Scientist: The target is the minor tail protein, with this sequence: MSDDDQTAPKPYALDDPTVLRLGKFLRNTPLSNNQFAPIPDPLSELVAQAVCNYTQDLVWSGEVRDFVPLGHWEATPDLGDVQVETVSGEVTRMIHRVTGISVLGESPDQAWKLLRERVRQHNG

The starting minibinder is: GLAEYVDVEFRTPNGISRDARFRRKKVDPSSKKSLEDKYLRVIAIEIKAQLKKIGISGLSEEILFELLKRFFKEEPGFRFEVVKVRYVSEEEQ

Backbone model:
Amino acid sequence: MSDDDQTAPKPYALDDPTVLRLGKFLRNTPLSNNQFAPIPDPLSELVAQAVCNYTQDLVWSGEVRDFVPLGHWEATPDLGDVQVETVSGEVTRMIHRVTGISVLGESPDQAWKLLRERVRQHNG
Amino acid sequence: GLAEYVDVEFRTPNGISRDARFRRKKVDPSSKKSLEDKYLRVIAIEIKAQLKKIGISGLSEEILFELLKRFFKEEPGFRFEVVKVRYVSEEEQ
């Protein structure tokens, strides 16, 4: 019996050597100019895991309790198959689920405008 | 008038294109370093938000940004690469 085909990136686990290396960096590296508070354990390794997975377009899902592909983790909005995440007052992510096109904007309005342009270019 | 926004295409470490729209006055669009640093700050913001969803608050995005900037300098395979920059006209907004 063979294992599942690994055609998608496997999420970084907390014990992954790369995560451990970044975590050590986050907690031990002093900042110049007296900026302080390296990121201590256990936060440093959680942050490291999130960063490593983000570089593979994987994000934490509280529902699944694991890292999932970016387009998987959000309920469908009623705006033509567009997923919306307002990350903060300065960052909005939108994903057009049919095409997989993902954009970031500094506001929902600007993210929407960029998404429309990118979907238009994809379809044209 | 001058464009108020720029659209930037980044390539992720795993080769996927990613697009972002930044306010022109918040970046130097002619500097790949400025655009890359802006995107690193966006990464820090998103990581902070992910951790907040699991009850972890108090992570400084500024500290994380500065640490990631140093780490990505030492680990080139983690960098986001600027592929294309385009000015956005007022009419396109």
């Amino acid at each position: 019996m063979s294992d599942d085909d690994q055609t998608a990136p496997k999420p970084y686990a907390l014990d992954d050597p790369t995560v451990l290396r970044l975590g050590k960096f986050l907690r031990n590296t002093p900042l110049s100019n007296n900026q302080f508070a390296p990121i201590p354990d256990p936060l440093s390794e959680l942050v490291a895991q999130a960063v490593c997975n983000y570089t593979q377009d994987l994000v934490w899902s509280g529902e699944v309790r694991d890292f999932v592909p970016l387009g998987h983790w959000e309920a469908t909005p009623d705006l033509g198959d567009v997923q919306v995440e307002t990350v903060s007052g300065e960052v909005t992510r939108m994903i057009h689920r049919v095409t997989g096109i993902s954009v970031l904007g500094e506001s929902p309005d600007q993210a929407w405008k960029l998404l429309r342009e990118r979907v238009r270019q994809h379809n044209g | 008038g001058l464009a108020e926004y720029v659209d930037v295409e980044f390539r992720t470490p795993n080769g996927i294109s990613r697009d972002a729209r930044f306010r022109r006055k918040k970046v130097d669009p002619s500097s790949k370093k400025s655009l890359e640093d802006k995107y690193l700050r966006v990464i820090a913001i998103e990581i902070k938000a992910q951790l907040k969803k699991i009850g972890i608050s108090g992570l400084s995005e500024e500290i994380l940004f500065e640490l990631l900037k140093r780490f990505f300098k030492e680990e080139p395979g983690f960098r986001f690469e600027v592929v294309k920059v385009r000015y956005v006209s007022e009419e396109e907004q």

All structures and binding effects here are computed estimates, untested by experiment.

If the starting design, our baseline, acquires L68Q, which way would binding move?

Colleague: Sharply downward, by prediction. L68, in the binder's second helix, rests against target V51, and with glutamine the model finds no reliable bound arrangement. A polar amide probably suits that hydrophobic spot poorly.

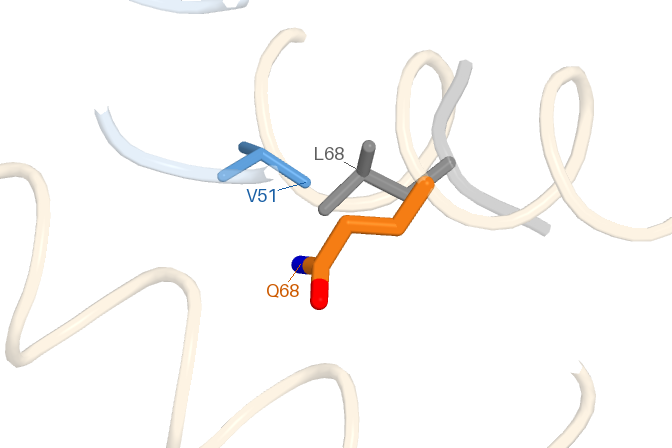
L68Q overlaid on the earlier pose near target V51, with the old side chain gray, the new one orange and target residues blue. Here and below, any dashes link polar atoms that lie close in one sampled model; the discussion ignores those that don't recur across predictions.

Scientist: Should the L67E variant be considered a downgrade?

Colleague: Yes, a large predicted downgrade. In the same helix, L67 nestles among target F25, L26, T29, L31 and I39. The variant cannot be placed confidently, plausibly because burying a charge in that greasy patch is costly.

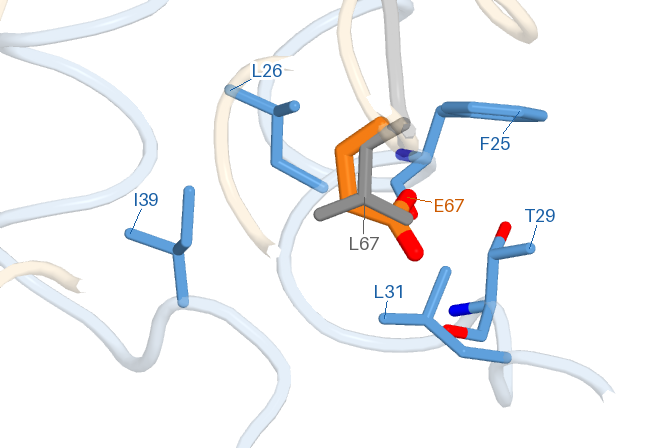
L67E overlaid on the earlier pose, with target F25, L26, T29, L31 and I39.

Scientist: Does E46T+L51A tighten or loosen the modelled complex?

Colleague: It loosens it greatly, leaving the predicted pose uncertain. In the binder's first helix, E46 hydrogen-bonds to target Y54, touches V87 and forms a salt bridge with R93, while binder L51 meets target V47. Both replacements are shorter and may leave gaps, but their effects can't be separated.

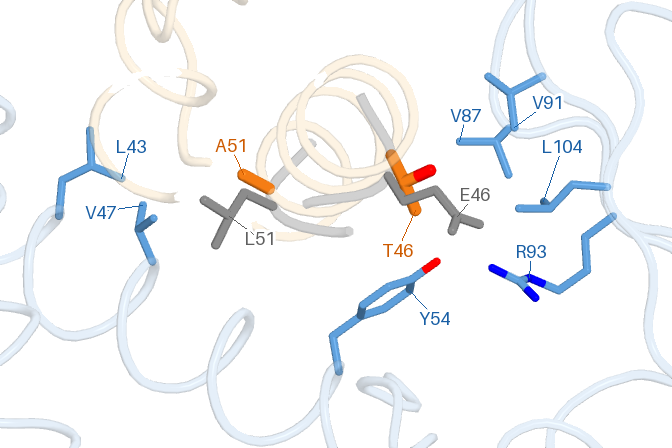
E46T+L51A overlaid on the earlier pose, with target residues including V47, Y54, V87 and R93.

Scientist: Where would binding go with E46W+L68R?

Colleague: Downward, most likely, with no dependable pose. Tryptophan brings a bulky ring to the site by target Y54 and R93, and arginine puts a charge where leucine met target V51. Either could be responsible.

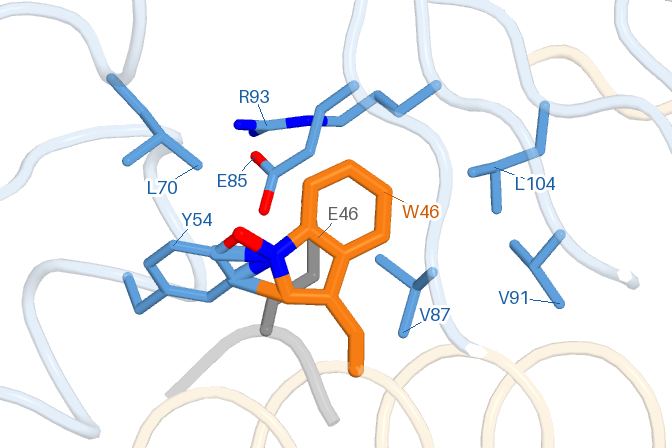
E46W with target residues including Y54, E85, V87, V91 and R93.

Scientist: Is E75L a step down from the baseline?

Colleague: Yes, it is predicted to bind less well. E75, in a binder loop, forms a salt bridge with target R21. Leucine cannot pair with that charge, which may be why the docking becomes uncertain.

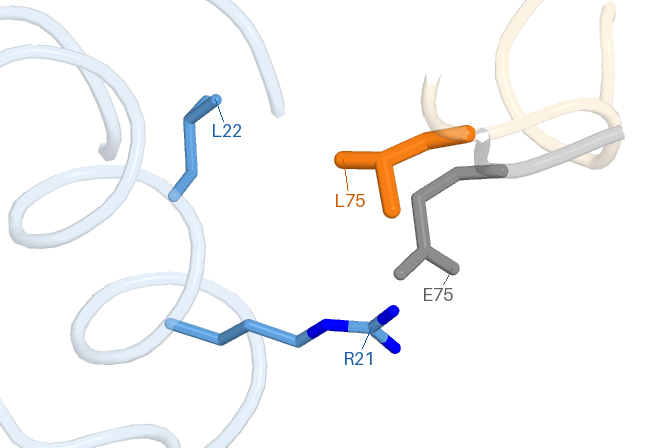
E75L beside target R21 and L22.

Scientist: In the model, is the complex tighter or looser with Y39L?

Colleague: The computed complex is looser. Y39, in the first helix, leans on target L104, whereas leucine keeps no consistent contact. Binder L64 also loses target V47, and binder Q93 its hydrogen bond to target K113. The ring's reach seems to matter more than hydrophobicity alone.

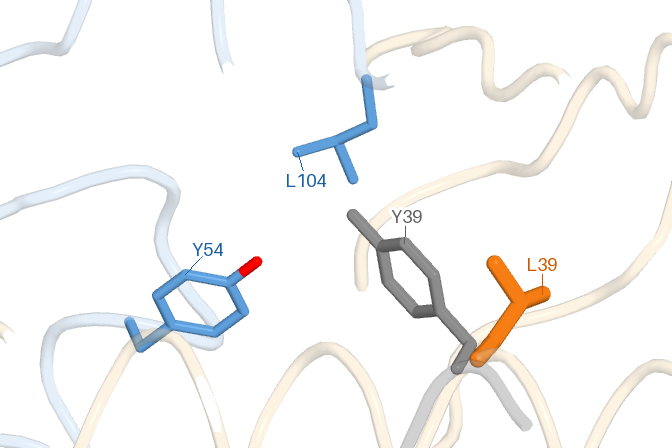
Y39L with target Y54 and L104.

Scientist: Suppose the baseline acquires D19F. Which way does binding move?

Colleague: Upward, the prediction says, so this becomes the baseline. D19, in the binder's second strand, has a salt bridge to target R118 and a backbone hydrogen bond to L104. Phenylalanine gives up the bridge but lies against target I101, V103 and R118, and its backbone pairs with both S102 and L104. Binder R23 also gains a salt bridge to target E106. Hydrophobic cover and longer strand pairing apparently outweigh the lost charge pair.

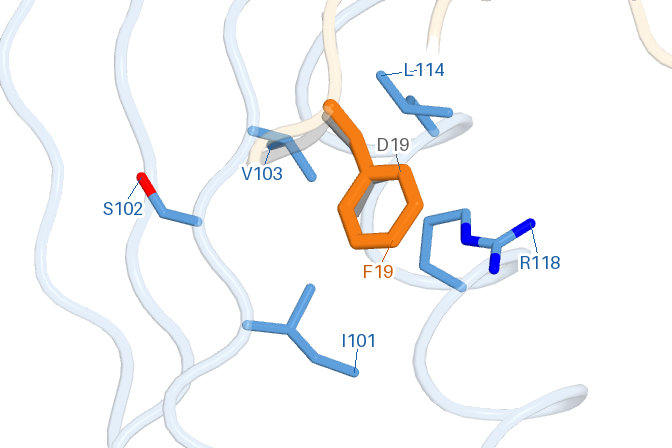
D19F with target I101, S102, V103, L114 and R118.

Scientist: Would R21L count as a downgrade from that baseline?

Colleague: Yes, a severe one in the model. Binder R21, on the same strand, pairs its backbone with target L104, hydrogen-bonds to Q110 and lies against L114. Leucine only grazes L104 and L114, and binder R23 and K38 each lose a polar link to target E106. Arginine appears to steady this whole stretch.

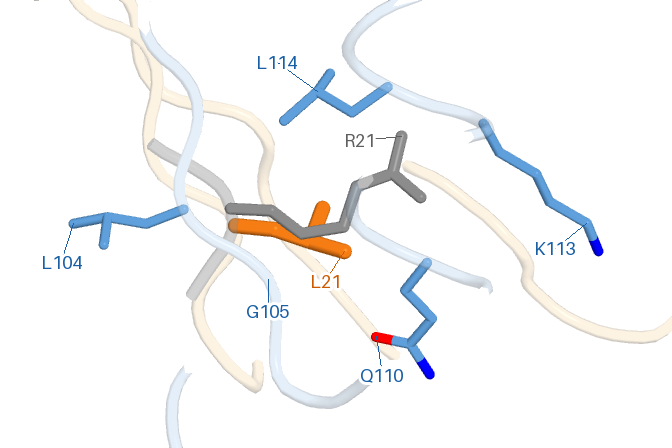
Binder R21L with target residues including L104, Q110 and L114.

Scientist: Does E75R tighten or loosen the complex?

Colleague: It is predicted to loosen it greatly, and no trustworthy pose emerges. The binder's acidic partner for target R21 becomes another positive charge. Repulsion is a reasonable inference, and the leucine result also suggests that the acid is useful.

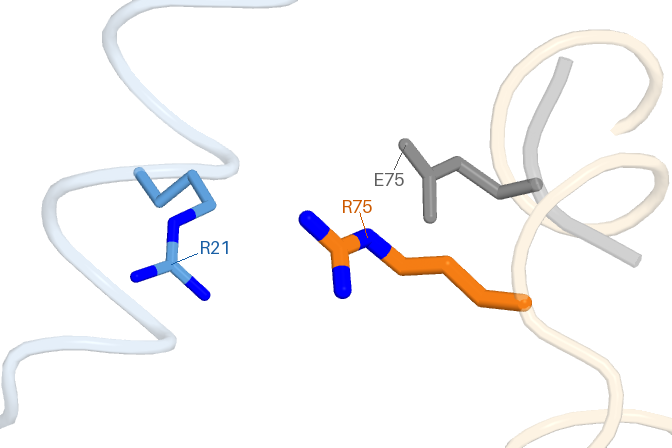
E75R beside target R21.

Scientist: What direction would binding take with R23Y+I43H?

Colleague: Steeply downward, by prediction, without a settled pose. R23, on the second strand, holds target E106 through a salt bridge and a backbone hydrogen bond, and I43, in the first helix, touches target Y54. Tyrosine removes the charge and histidine makes a nonpolar contact more polar, so neither can be blamed alone.

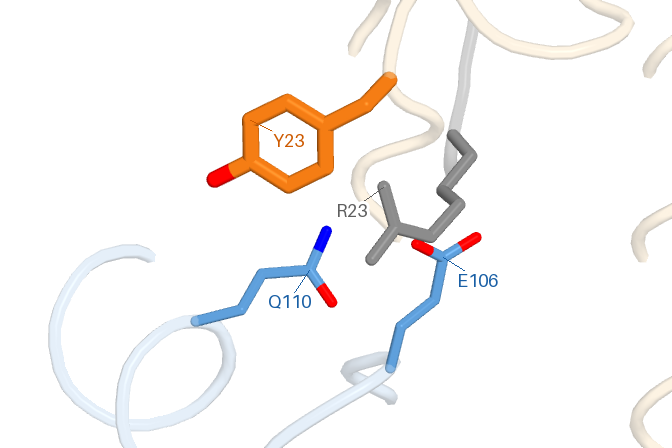
R23Y with target E106 and Q110.

Scientist: Should we regard E46M as a downgrade?

Colleague: No, it is a large predicted upgrade, and it joins D19F in the baseline. Glutamate's hydrogen bond to target Y54 and salt bridge to R93 go, but methionine fits against target Y54, E85, V87, V91, T92 and R93. Target E85 trades its salt bridge with binder K53 for a hydrogen bond with binder Q50. The site seems to favor a flexible, nonpolar chain. Threonine and tryptophan came with second substitutions, so their own effects remain unknown.

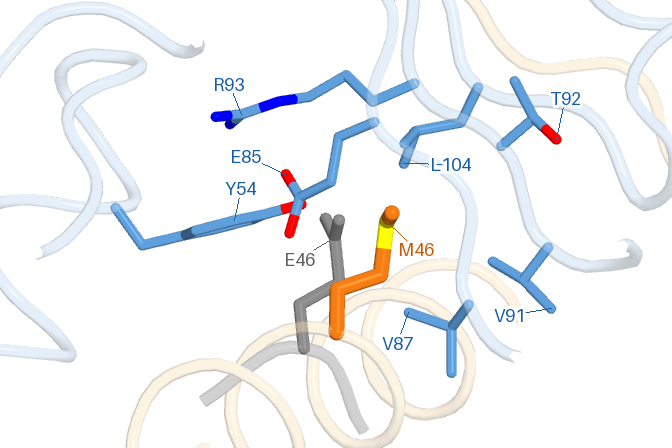
E46M among target residues including Y54, E85, V87, V91, T92 and R93.

Scientist: Does K38R make the modelled complex tighter or looser?

Colleague: Neither; predicted binding is about the same, and the baseline keeps lysine. At this first-helix position, both side chains form a salt bridge with target E106. A backbone hydrogen bond to E106 shifts from binder R23 to binder R21. Either positive residue seems to serve.

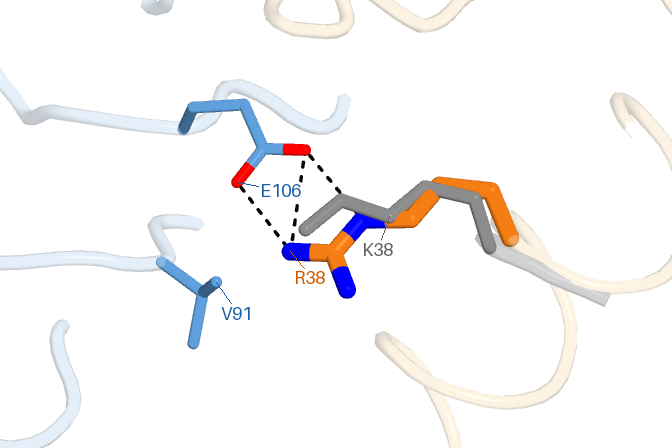
K38R with target V91 and E106.

Scientist: If the baseline takes on I47T, where does binding go?

Colleague: Far downward, the model suggests. I47, in the first helix, contacts target V51 and Y54, while threonine keeps only V51. Binder Q50, I56 and F72 also lose contacts with target Y54, V47 and T55, respectively. A smaller, polar residue probably undermines packing along this target helix.

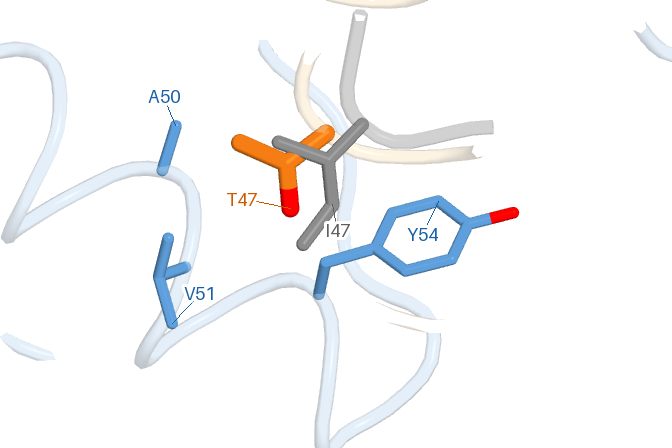
I47T with target A50, V51 and Y54.

Scientist: Is the F22L+I54M variant a downgrade?

Colleague: No, an expected upgrade, and both substitutions enter the baseline. Binder position 22, on the second strand, only brushes target E106 before and after. In the first helix, I54 touches target W60, whereas methionine reaches L46, A50 and F67 as well. That wider contact could contribute, but no variant isolates it, so the gain belongs to the pair.

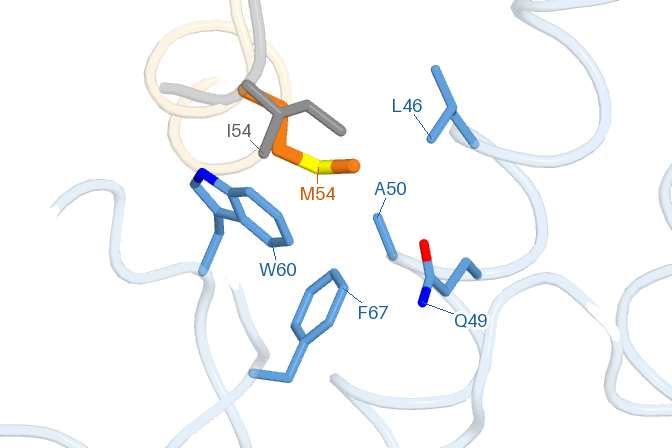
I54M with target L46, Q49, A50, W60 and F67.

Scientist: Would V42W+F78W tighten or loosen the complex?

Colleague: It loosens the modelled complex considerably. In the first helix, W42 meets the same target residues as valine: V91, L104 and E106. In a binder loop, F78 contacts target L22, C52 and T55, while tryptophan contacts T18 and C52. Some contacts appear elsewhere, but binder K38 loses its salt bridge to target E106, and binder M54 loses target L46. The extra bulk may shift the binder, though either ring could be the cause.

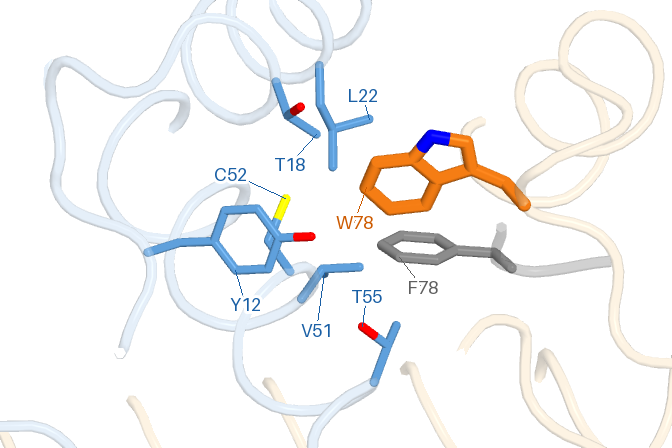
F78W with target residues including T18, L22, C52 and T55.

Scientist: And with E66D+E75D, which way would binding move?

Colleague: Probably nowhere; the prediction stays about flat, and the baseline stands. In the second helix, E66 hardly reaches target L31 and S32, while aspartate contacts L31 and hydrogen-bonds to S32. Binder D75 keeps the salt bridge to target R21 but loses glutamate's contact with target L22. The gains and losses may cancel.

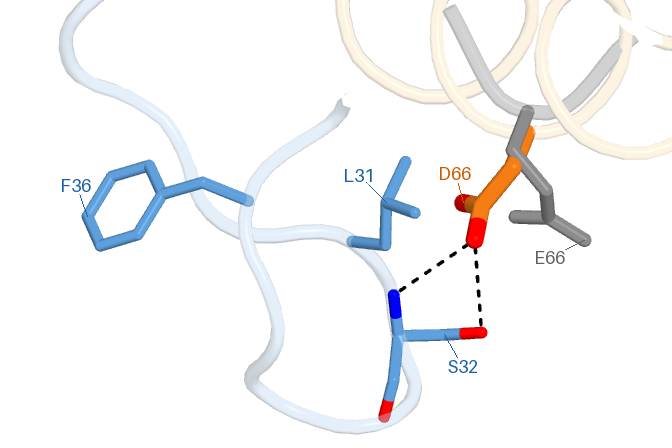
E66D with target L31, S32 and F36.

Scientist: Which design comes out best overall?

Colleague: The one carrying D19F+F22L+E46M+I54M. It is predicted to bind far better than the start, with a confidently modelled interface. Its sequence is: GLAEYVDVEFRTPNGISRFARLRRKKVDPSSKKSLEDKYLRVIAIMIKAQLKKMGISGLSEEILFELLKRFFKEEPGFRFEVVKVRYVSEEEQ

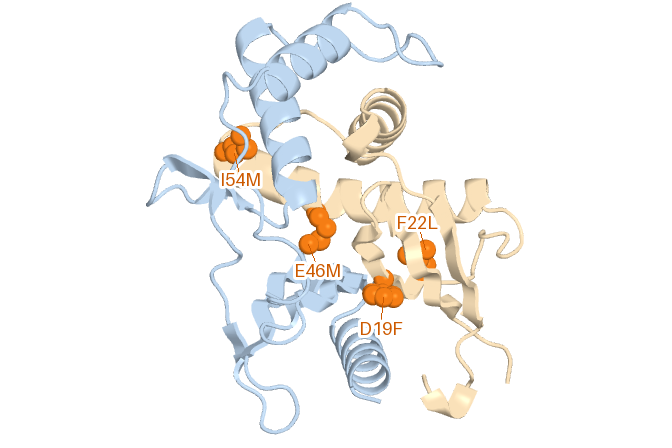
The final complex, with the target pale blue, the binder pale orange and side chains that differ from the start as orange spheres.

Scientist: So what does this target want from a binder?

Colleague: The predictions favor a broad, closely fitted hydrophobic face. Binder I47 and L68 cover target V51, binder L67 sits by target L26 and L31, and the ring of binder Y39 reaches target L104. They favor methionine at binder position 46, between target Y54 and the nearby strands, and phenylalanine at 19, where the two backbones pair. Methionine at binder position 54 is supported only together with F22L.

They also favor keeping particular charged residues on the binder: arginine at 21 beside target Q110, and an acid at 75 facing target R21. Lysine and arginine do about equally well at 38, opposite target E106. A salt bridge alone doesn't make a residue worth keeping, since positions 19 and 46 improve in the model when theirs give way to wider packing.

The predictions argue against polar or charged replacements at binder positions 47, 67 and 68, leucine at 21 or 39, removing or reversing the charge at 75, and placing tryptophans at 42 and 78 together.